Side-chain substitutions in a minibinder against RNA 2',3'-cyclic phosphodiesterase

The target is an RNA 2',3'-cyclic phosphodiesterase from Alphaproteobacteria, or possibly one domain of it. The site spans several strands and their surrounding loops, mixing arginines and histidines with aromatic rings.

Target sequence: MSLRLFAALPIPPDTARELKRLQKGVPGARWRPLENFHITLRFFGDVEDRQLEDLDGELSSIILPQFTFELGIANWFGKAEPHTLWMGVTAPEPLSALNLACEKAARRTGLKADPRHFKPHVTLAYLHHTPEEKLRRFVERTLDYRSGALMAQYFSLYKSHPRHGEANIYEPIADYPLG

Starting binder, 72 residues: RPLTPAEQRAAVADLARFFRSGGSAEELARRVLDVSDSDEEAVRLFDAFARSMGLSDDEVFDLFFQLAEYMQ

Here is the predicted structure of the unmutated complex.
């Protein structure tokens, strides 16, 4: 039996409501529900039940300080075809350290290395057939948005539950304190 | 070790057979990632697969969500 897992920082409820109010005016967007907002630290993929105990143990061993971050400046991924609209994060050094720690935990558990460059963000929408002009306008309309200072006090391990035609359900299954 | 054009065509055919046989969206996404050398290659492979199957926009979104989650 395998589980689809990822480590992430949750977004505080007030900030999630602020992001939700921004989610409009982009054709082809499938907007993420408010409860799904997060900053992904490491996507683990399909993890076998027997690996879960090892992964939890390695994640529990991470010792890193709490840190402050701020959301702001939207952008998107996808050169030839935009596929993800996101909100940016200002605090890349502490987030990069936490991402690296999660990567090492995954490797010690026997998971394959993640070759991707870490770019911390909060996904607002997945995109299909969205005109680039509409994305540029979204970025311009939201240019003044800033979450203000947010404190990362813990990170969590999430299980992703796929659904047909609907956004996946993210179940927090463990929390790991920082500091 | 990106896929050659011939390897891409073979992978698309394999993905199409898997999906026509009732394969799940979750396993399709895993297979796309397993054969791909990068996120960009994975997206190109998925696009070629979707075109070969003639998927509707809703079907494309349902399948792409699973792939995009791995790329988050």
């Amino acid at each position: 039996m395998s589980l689809r897992l990822f480590a992430a920082l949750p977004i505080p409820p007030d900030t999630a409501r602020e992001l939700k109010r921004l989610q409009k005016g982009v054709p082809g967007a499938r907007w993420r529900p408010l409860e799904n907002f997060h900053i992904t630290l490491r996507f683990f993929g399909d993890v076998e039940d027997r690996q879960l105990e090892d992964l939890d143990g390695e994640l529990s061993s991470i010792i890193l300080p709490q840190f402050t971050f701020e959301l702001g400046i939207a952008n998107w991924f996808g050169k030839a075809e935009p596929h993800t609209l996101w909100m940016g994060v200002t605090a890349p050094e502490p987030l990069s350290a936490l991402n690296l720690a999660c990567e090492k935990a995954a490797r010690r558990t026997g998971l394959k290395a993640d070759p991707r460059h870490f770019k911390p963000h909060v996904t607002l929408a997945y995109l299909h057939h969205t005109p680039e002009e509409k994305l540029r306008r979204f970025v311009e309309r939201t240019l003044d948005y800033r979450s203000g200072a947010l404190m990362a006090q813990y990170f969590s391990l999430y299980k992703s539950h796929p659904r047909h035609g609907e956004a996946n359900i993210y179940e927090p299954i463990a929390d790991y304190p920082l500091g | 070790r990106p896929l050659t054009p011939a390897e891409q065509r073979a992978a698309v055919a394999d993905l199409a057979r898997f999906f026509r046989s009732g394969g799940s969206a979750e396993e399709l996404a895993r297979r796309v990632l397993d054969v791909s050398d990068s996120d960009e290659e994975a997206v190109r492979l998925f696009d070629a697969f979707a075109r070969s199957m003639g998927l509707s926009d809703d079907e494309v979104f349902d399948l792409f969500f699973q792939l995009a989650e791995y790329m988050q």

All structures and outcomes here are computed predictions, untested by experiment. The binder engages mainly through helix 4 and the short tail after it. Each trial modifies the incumbent, meaning the best design so far. Residues belong to the binder unless identified as the target's.

1. D57G/E69P/Y70R vs. the incumbent, in predicted binding: advantage to the incumbent. All three sit in helix 4. D57 is peripheral, but E69 forms a salt bridge with target R4 and hydrogen bonds with target S160, N168 and Y170, while Y70 rests on target F43. The variant cannot be placed reliably. Proline removes the acid and may distort the helix, and arginine may repel target R4.

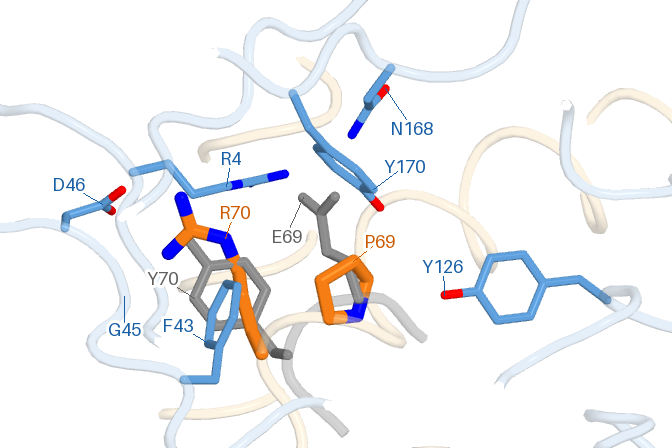
E69P/Y70R overlaid on the incumbent's pose near target R4, F43 and D46, with old side chains gray, new ones orange and target residues blue. In every panel, a dashed line is a polar contact in that particular model; only those that persist from model to model count as bonds in the text.

2. In silico, the D57E/F61H/D62G variant's affinity declines relative to the incumbent. F61, in helix 4, lies against target R30, L127 and H128, whereas both aspartates only graze the surface. No dependable pose emerges, but a smaller, more polar ring could cover that patch less well, and glycine tends to loosen helices.

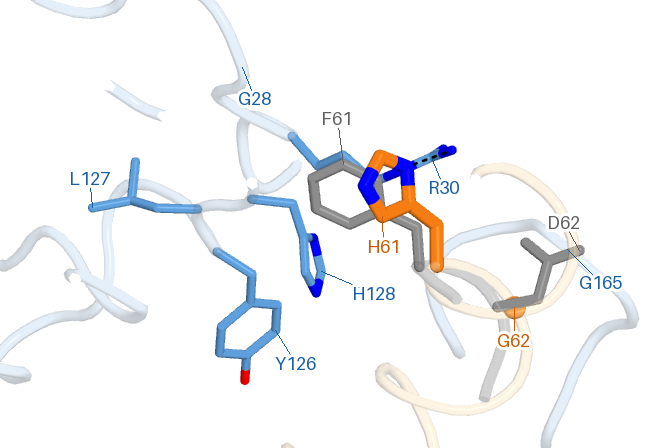
F61H/D62G beside target R30, L127, H128 and G165.

3. Against the incumbent, F61D/Q72M is predicted to give a poorer binder. Aspartate removes the ring at 61, and methionine cannot reproduce the hydrogen bonds from the terminal Q72 to target H38 and T40. The variant's placement is uncertain, and either loss could be responsible.

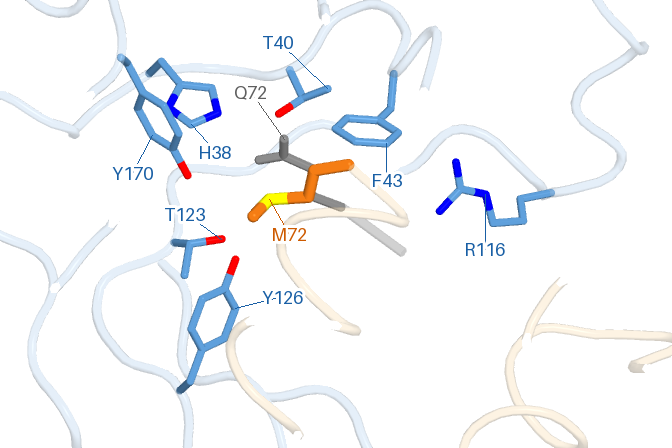
Q72M overlaid on the incumbent's pose near target H38, T40 and F43.

4. E40P/A68G/E69Y vs. the incumbent: predicted binding favors the incumbent. E40, in helix 3, only brushes target K79, while A68 sits against target Y126 and E69 pairs with target R4. The new contacts are unresolved. Tyrosine puts a bulky neutral ring where an acid fitted, and proline and glycine may also destabilize their helices.

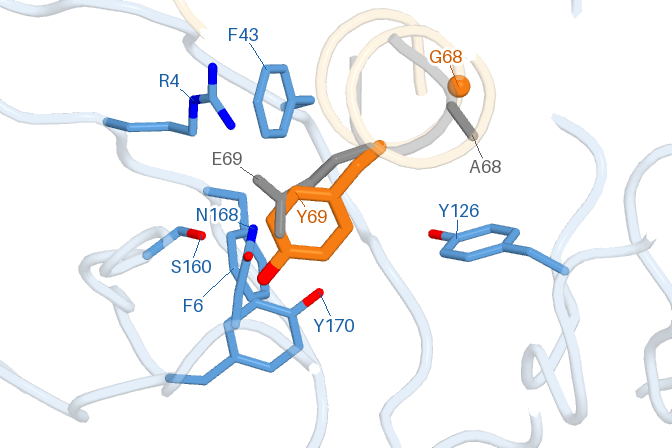
A68G/E69Y overlaid on the incumbent's pose near target R4, Y126 and Y170.

5. For D58I/F61Y, computed affinity falls below the incumbent's. Both original residues meet target R30, D58 through a salt bridge and F61 through packing. The variant has no well-defined binding mode. Isoleucine cannot supply the charge, and tyrosine's hydroxyl may be awkward to accommodate, but the effects cannot be separated.

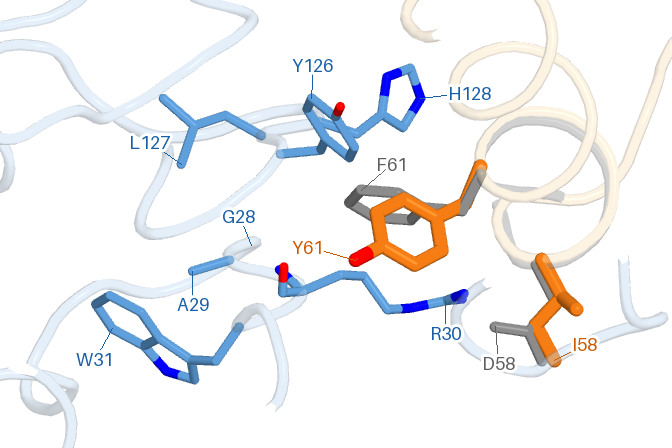
D58I/F61Y overlaid on the incumbent's pose near target R30, L127 and H128.

6. R30P/Q66Y is predicted to bind less well than the incumbent. The binder's own R30, in helix 2, scarcely reaches target D46, while Q66 hydrogen-bonds to target R4 and N168. Without a trustworthy pose, the likely suspects are a proline disrupting helix 2 and a ring too large for glutamine's polar niche.

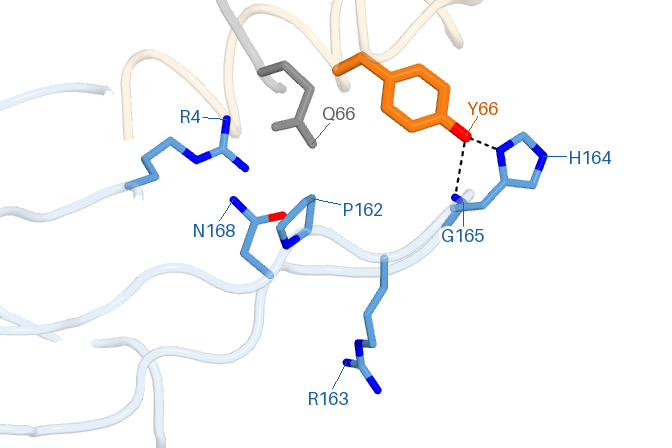
Q66Y beside target R4, P162 and N168.

7. F64Y/F65Y vs. the incumbent, in predicted binding: a tie. Both helix 4 rings keep their partners, target H83 for position 64 and target R30 and Y126 for position 65. Y65 adds a hydrogen bond to target R30 and contact with target E166, perhaps only repaying the cost of taking a hydroxyl out of water. The starting design stays.

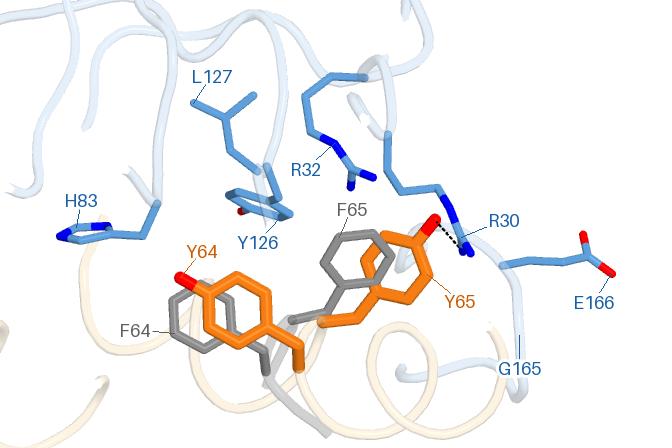
F64Y/F65Y beside target R30, H83, Y126 and E166.

8. In silico, the E26D/F64K/F65E variant's affinity improves greatly over the incumbent. E65 still lies against target Y126, and now forms a salt bridge with target R32 and a hydrogen bond to the backbone of target N168. In helix 2, D26 turns simple contact with target R4 into a salt bridge, though it sits near the acidic target D46. K64 gives up the packing on target H83, and D58 loses its bridge to target R30. The new charge pairs plausibly outweigh those costs. All three substitutions carry forward.

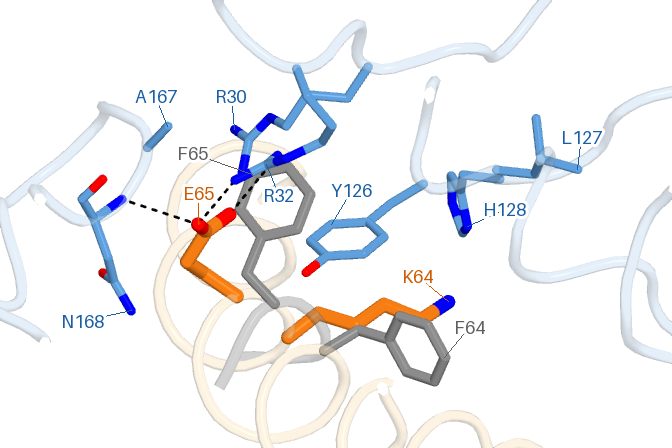
F64K/F65E beside target R32, Y126, H128 and N168.

9. Against the new incumbent, E40D/F61N/E65N is predicted to weaken binding. Both asparagines hydrogen-bond to target R30, but position 61 loses target H128, and position 65 loses target R32, Y126 and N168. D40 leaves target G78 and K79 for a hydrogen bond with target H83. The added hydrogen bonds apparently do not make up for the lost packing and charge pairing.

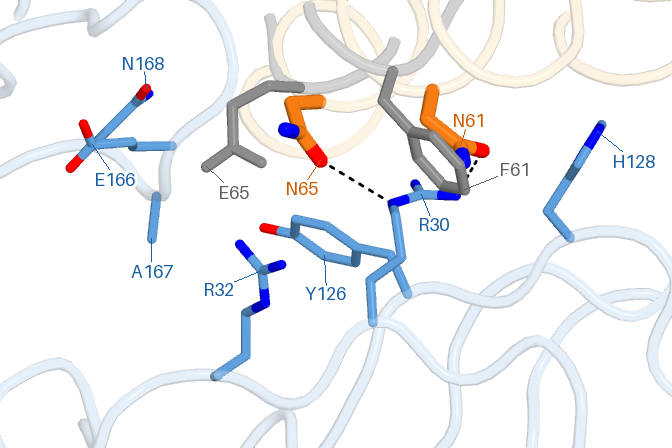
F61N/E65N beside target R30, R32, Y126 and H128.

10. E40L/E65T/Q72N vs. the incumbent, in predicted binding: a large advantage to the incumbent. The variant finds no convincing pose. Leucine cannot keep E40's hydrogen bond to the backbone of target K79, threonine lacks the charge that paired with target R32 and suits helices poorly, and asparagine may be too short to reach target H38 and T40.

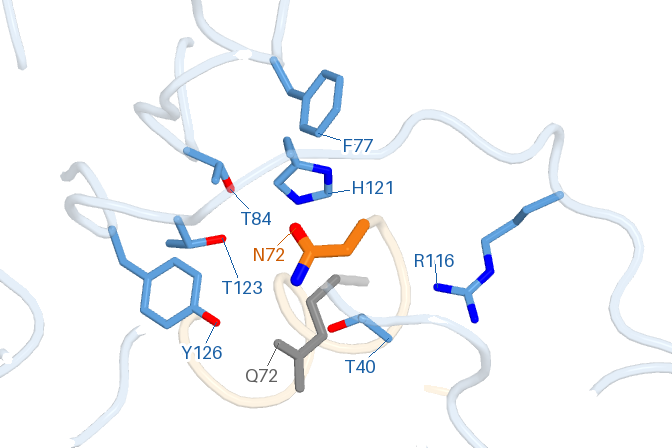
Q72N beside target T40, F77 and R116.

11. For E40D/E65P/E69D, modelled affinity is on par with the incumbent, which stays. D69 preserves the salt bridge to target R4 and the hydrogen bonds to target S160, N168 and Y170, and D40 bonds to target H83. P65 keeps only the contact with target Y126. Extra packing by Y70 and Q72 may compensate, but the contacts do not fully explain why proline is tolerated in this helix.

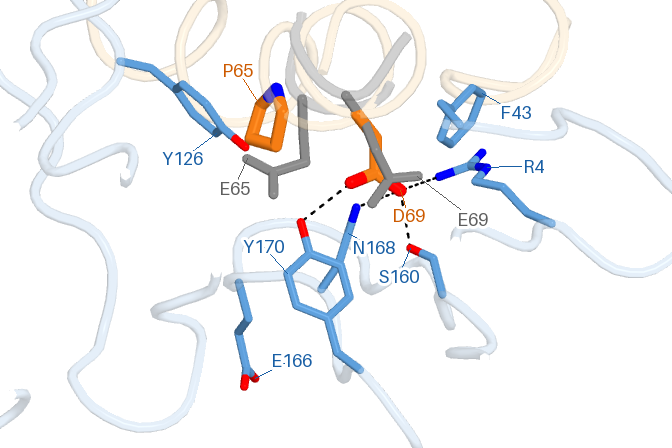
E65P/E69D beside target R4, Y126, N168 and Y170.

12. Against the incumbent, K64Y/M71V is predicted to give a far better binder. Where lysine hardly met the target, Y64 hydrogen-bonds to target H83 and leans on target Y126. In the tail, V71 retains little of methionine's contact with target H83. Elsewhere, D58 regains its bridge to target R30 and D57 meets target H128. Helix 4 may be better seated, though neither substitution is tested alone. Both carry forward.

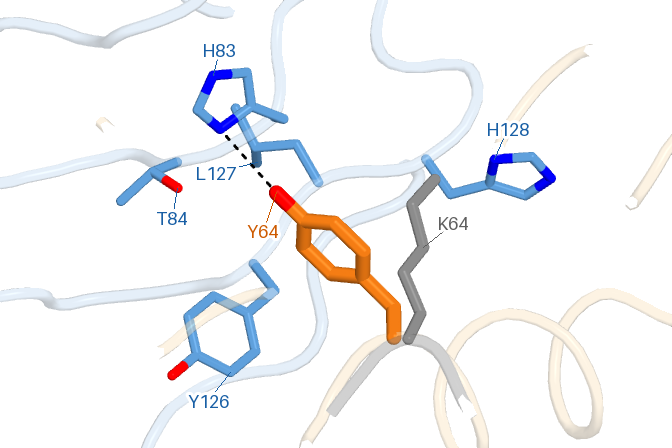
K64Y beside target H83, Y126 and L127.

13. A68T/E69S/Y70W vs. the incumbent: predicted binding strongly favors the incumbent. The variant's position on the target is unresolved. Serine has neither the charge nor the reach of E69 for target R4, while the larger residues at 68 and 70 may crowd target Y126 and F43, where alanine and tyrosine fitted.

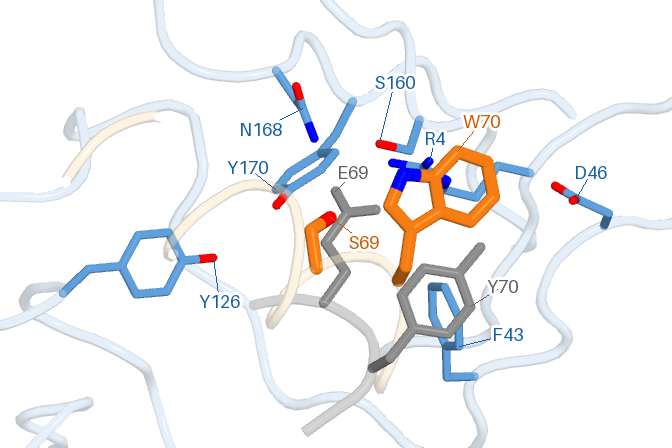
E69S/Y70W overlaid on the incumbent's pose near target R4, F43 and Y170.

14. In silico, the D58Y/D62Q/V71S variant's affinity drops far below the incumbent's. D58 and D62, a helical turn apart, both form salt bridges with target R30 in the incumbent, while V71 makes only glancing contact. No reliable complex is obtained, but neutralizing both acids beside that arginine is a plausible cause.

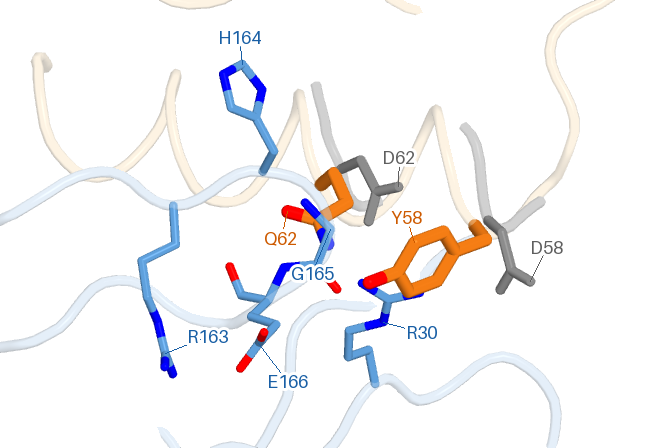
D58Y/D62Q overlaid on the incumbent's pose near target R30, H164 and G165.

15. Q8R/F61M/Y64L is predicted to bind much less well than the incumbent. Position 8, in helix 1, has no persistent target contact either way. M61 keeps most of phenylalanine's neighbors but loses target L127, and L64 only skims target H83 and Y126. The bridge from D58 to target R30 also goes. Removing two neighboring rings together may leave this face underpacked.

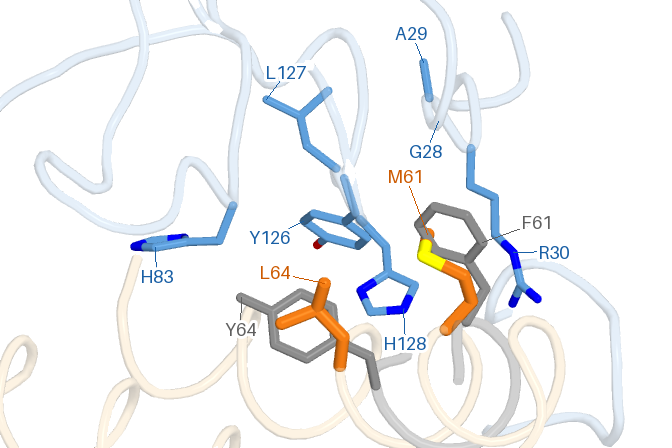
F61M/Y64L beside target R30, H83, Y126 and L127.

16. V60T/Q66I/V71M vs. the incumbent, in predicted binding: advantage to the incumbent. T60 lets go of target H128, and I66 touches target R4 without glutamine's hydrogen bonds to target R4 and N168. M71 gains a backbone hydrogen bond to target R116. The binder also shifts, separating D58 from target R30 and F61 from target Y126, so the cost is probably spread along helix 4.

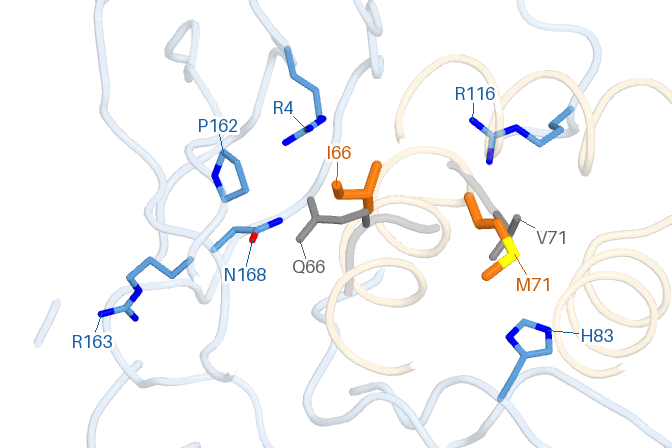
Q66I/V71M beside target R4, R116 and N168.

17. For D47F/D58V/F61I, computed affinity declines relative to the incumbent. In helix 3, F47 removes a like-charge approach to target E81 and nestles against target E81, H83 and H128. However, V58 loses the salt bridge to target R30, I61 no longer reaches target Y126 and L127, and Q72 loses target F77 and H83. These losses may mask a useful change at 47.

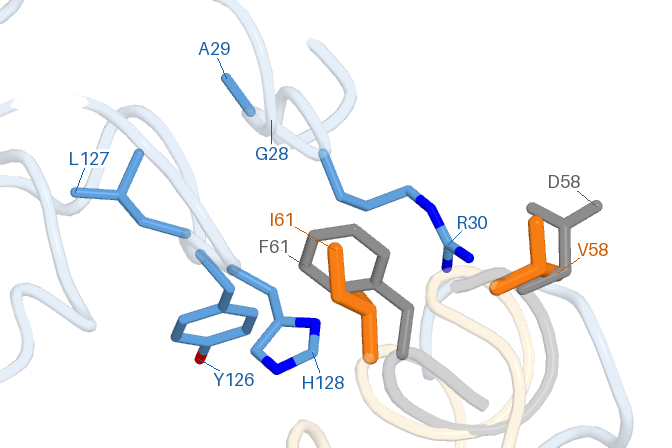
D58V/F61I beside target R30, Y126, L127 and H128.

18. Against the incumbent, E40D/Y64L/E69D is predicted to give a better binder. L64 gives up the hydrogen bond to target H83 but packs against target Y126, which it hardly did alongside M61 in trial 15. D69 keeps the bridge to target R4 and exchanges the hydrogen bonds to target S160, N168 and Y170 for a backbone bond to target R116. D40 merely grazes target K79 and A80. The contacts do not clearly explain the gain. All three substitutions are kept.

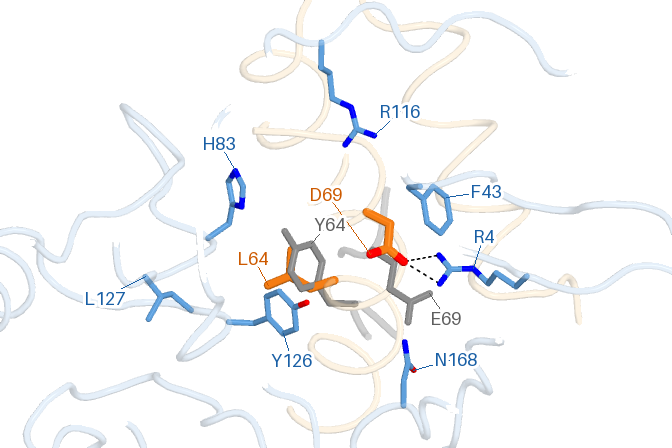
Y64L/E69D beside target R4, F43, R116 and Y126.

The best design overall comes from trial 18. It differs from the start by E26D/E40D/F64L/F65E/E69D/M71V and is predicted to bind far better.

Final sequence: RPLTPAEQRAAVADLARFFRSGGSADELARRVLDVSDSDDEAVRLFDAFARSMGLSDDEVFDLLEQLADYVQ

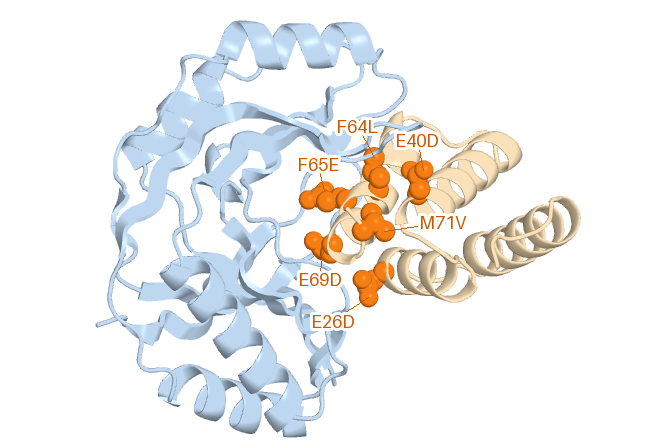
The final complex, with the target pale blue, the binder pale orange and side chains that differ from the start as orange spheres.

For this target, the predictions favor a helix that presents acids to the arginines and packs against the target's Y126 to H128 stretch. D26 and an acid at 69, either aspartate or glutamate, pair with target R4. E65 pairs with target R32, and D58, sometimes joined by D62, with target R30. Not every bridge is indispensable: trial 8 gains without the one at 58, and trial 11 ties without the one at 65.

For packing, the predictions favor phenylalanine at 61, since every variant replacing it fares worse. V60 against target H128, the small A68 against target Y126 and Y70 against target F43 extend that surface. Position 64 is more permissive, with tyrosine or leucine reaching target Y126 when F61 is present. Glutamine suits the polar surroundings of 66 and 72, and valine serves at 71 despite little contact.

The changes to avoid, as far as these predictions go, are neutral residues at 58, 62 or 69, replacements for F61, and hydrophobic substitutes for either glutamine. Because every trial changes several residues together, each single-position preference remains an inference.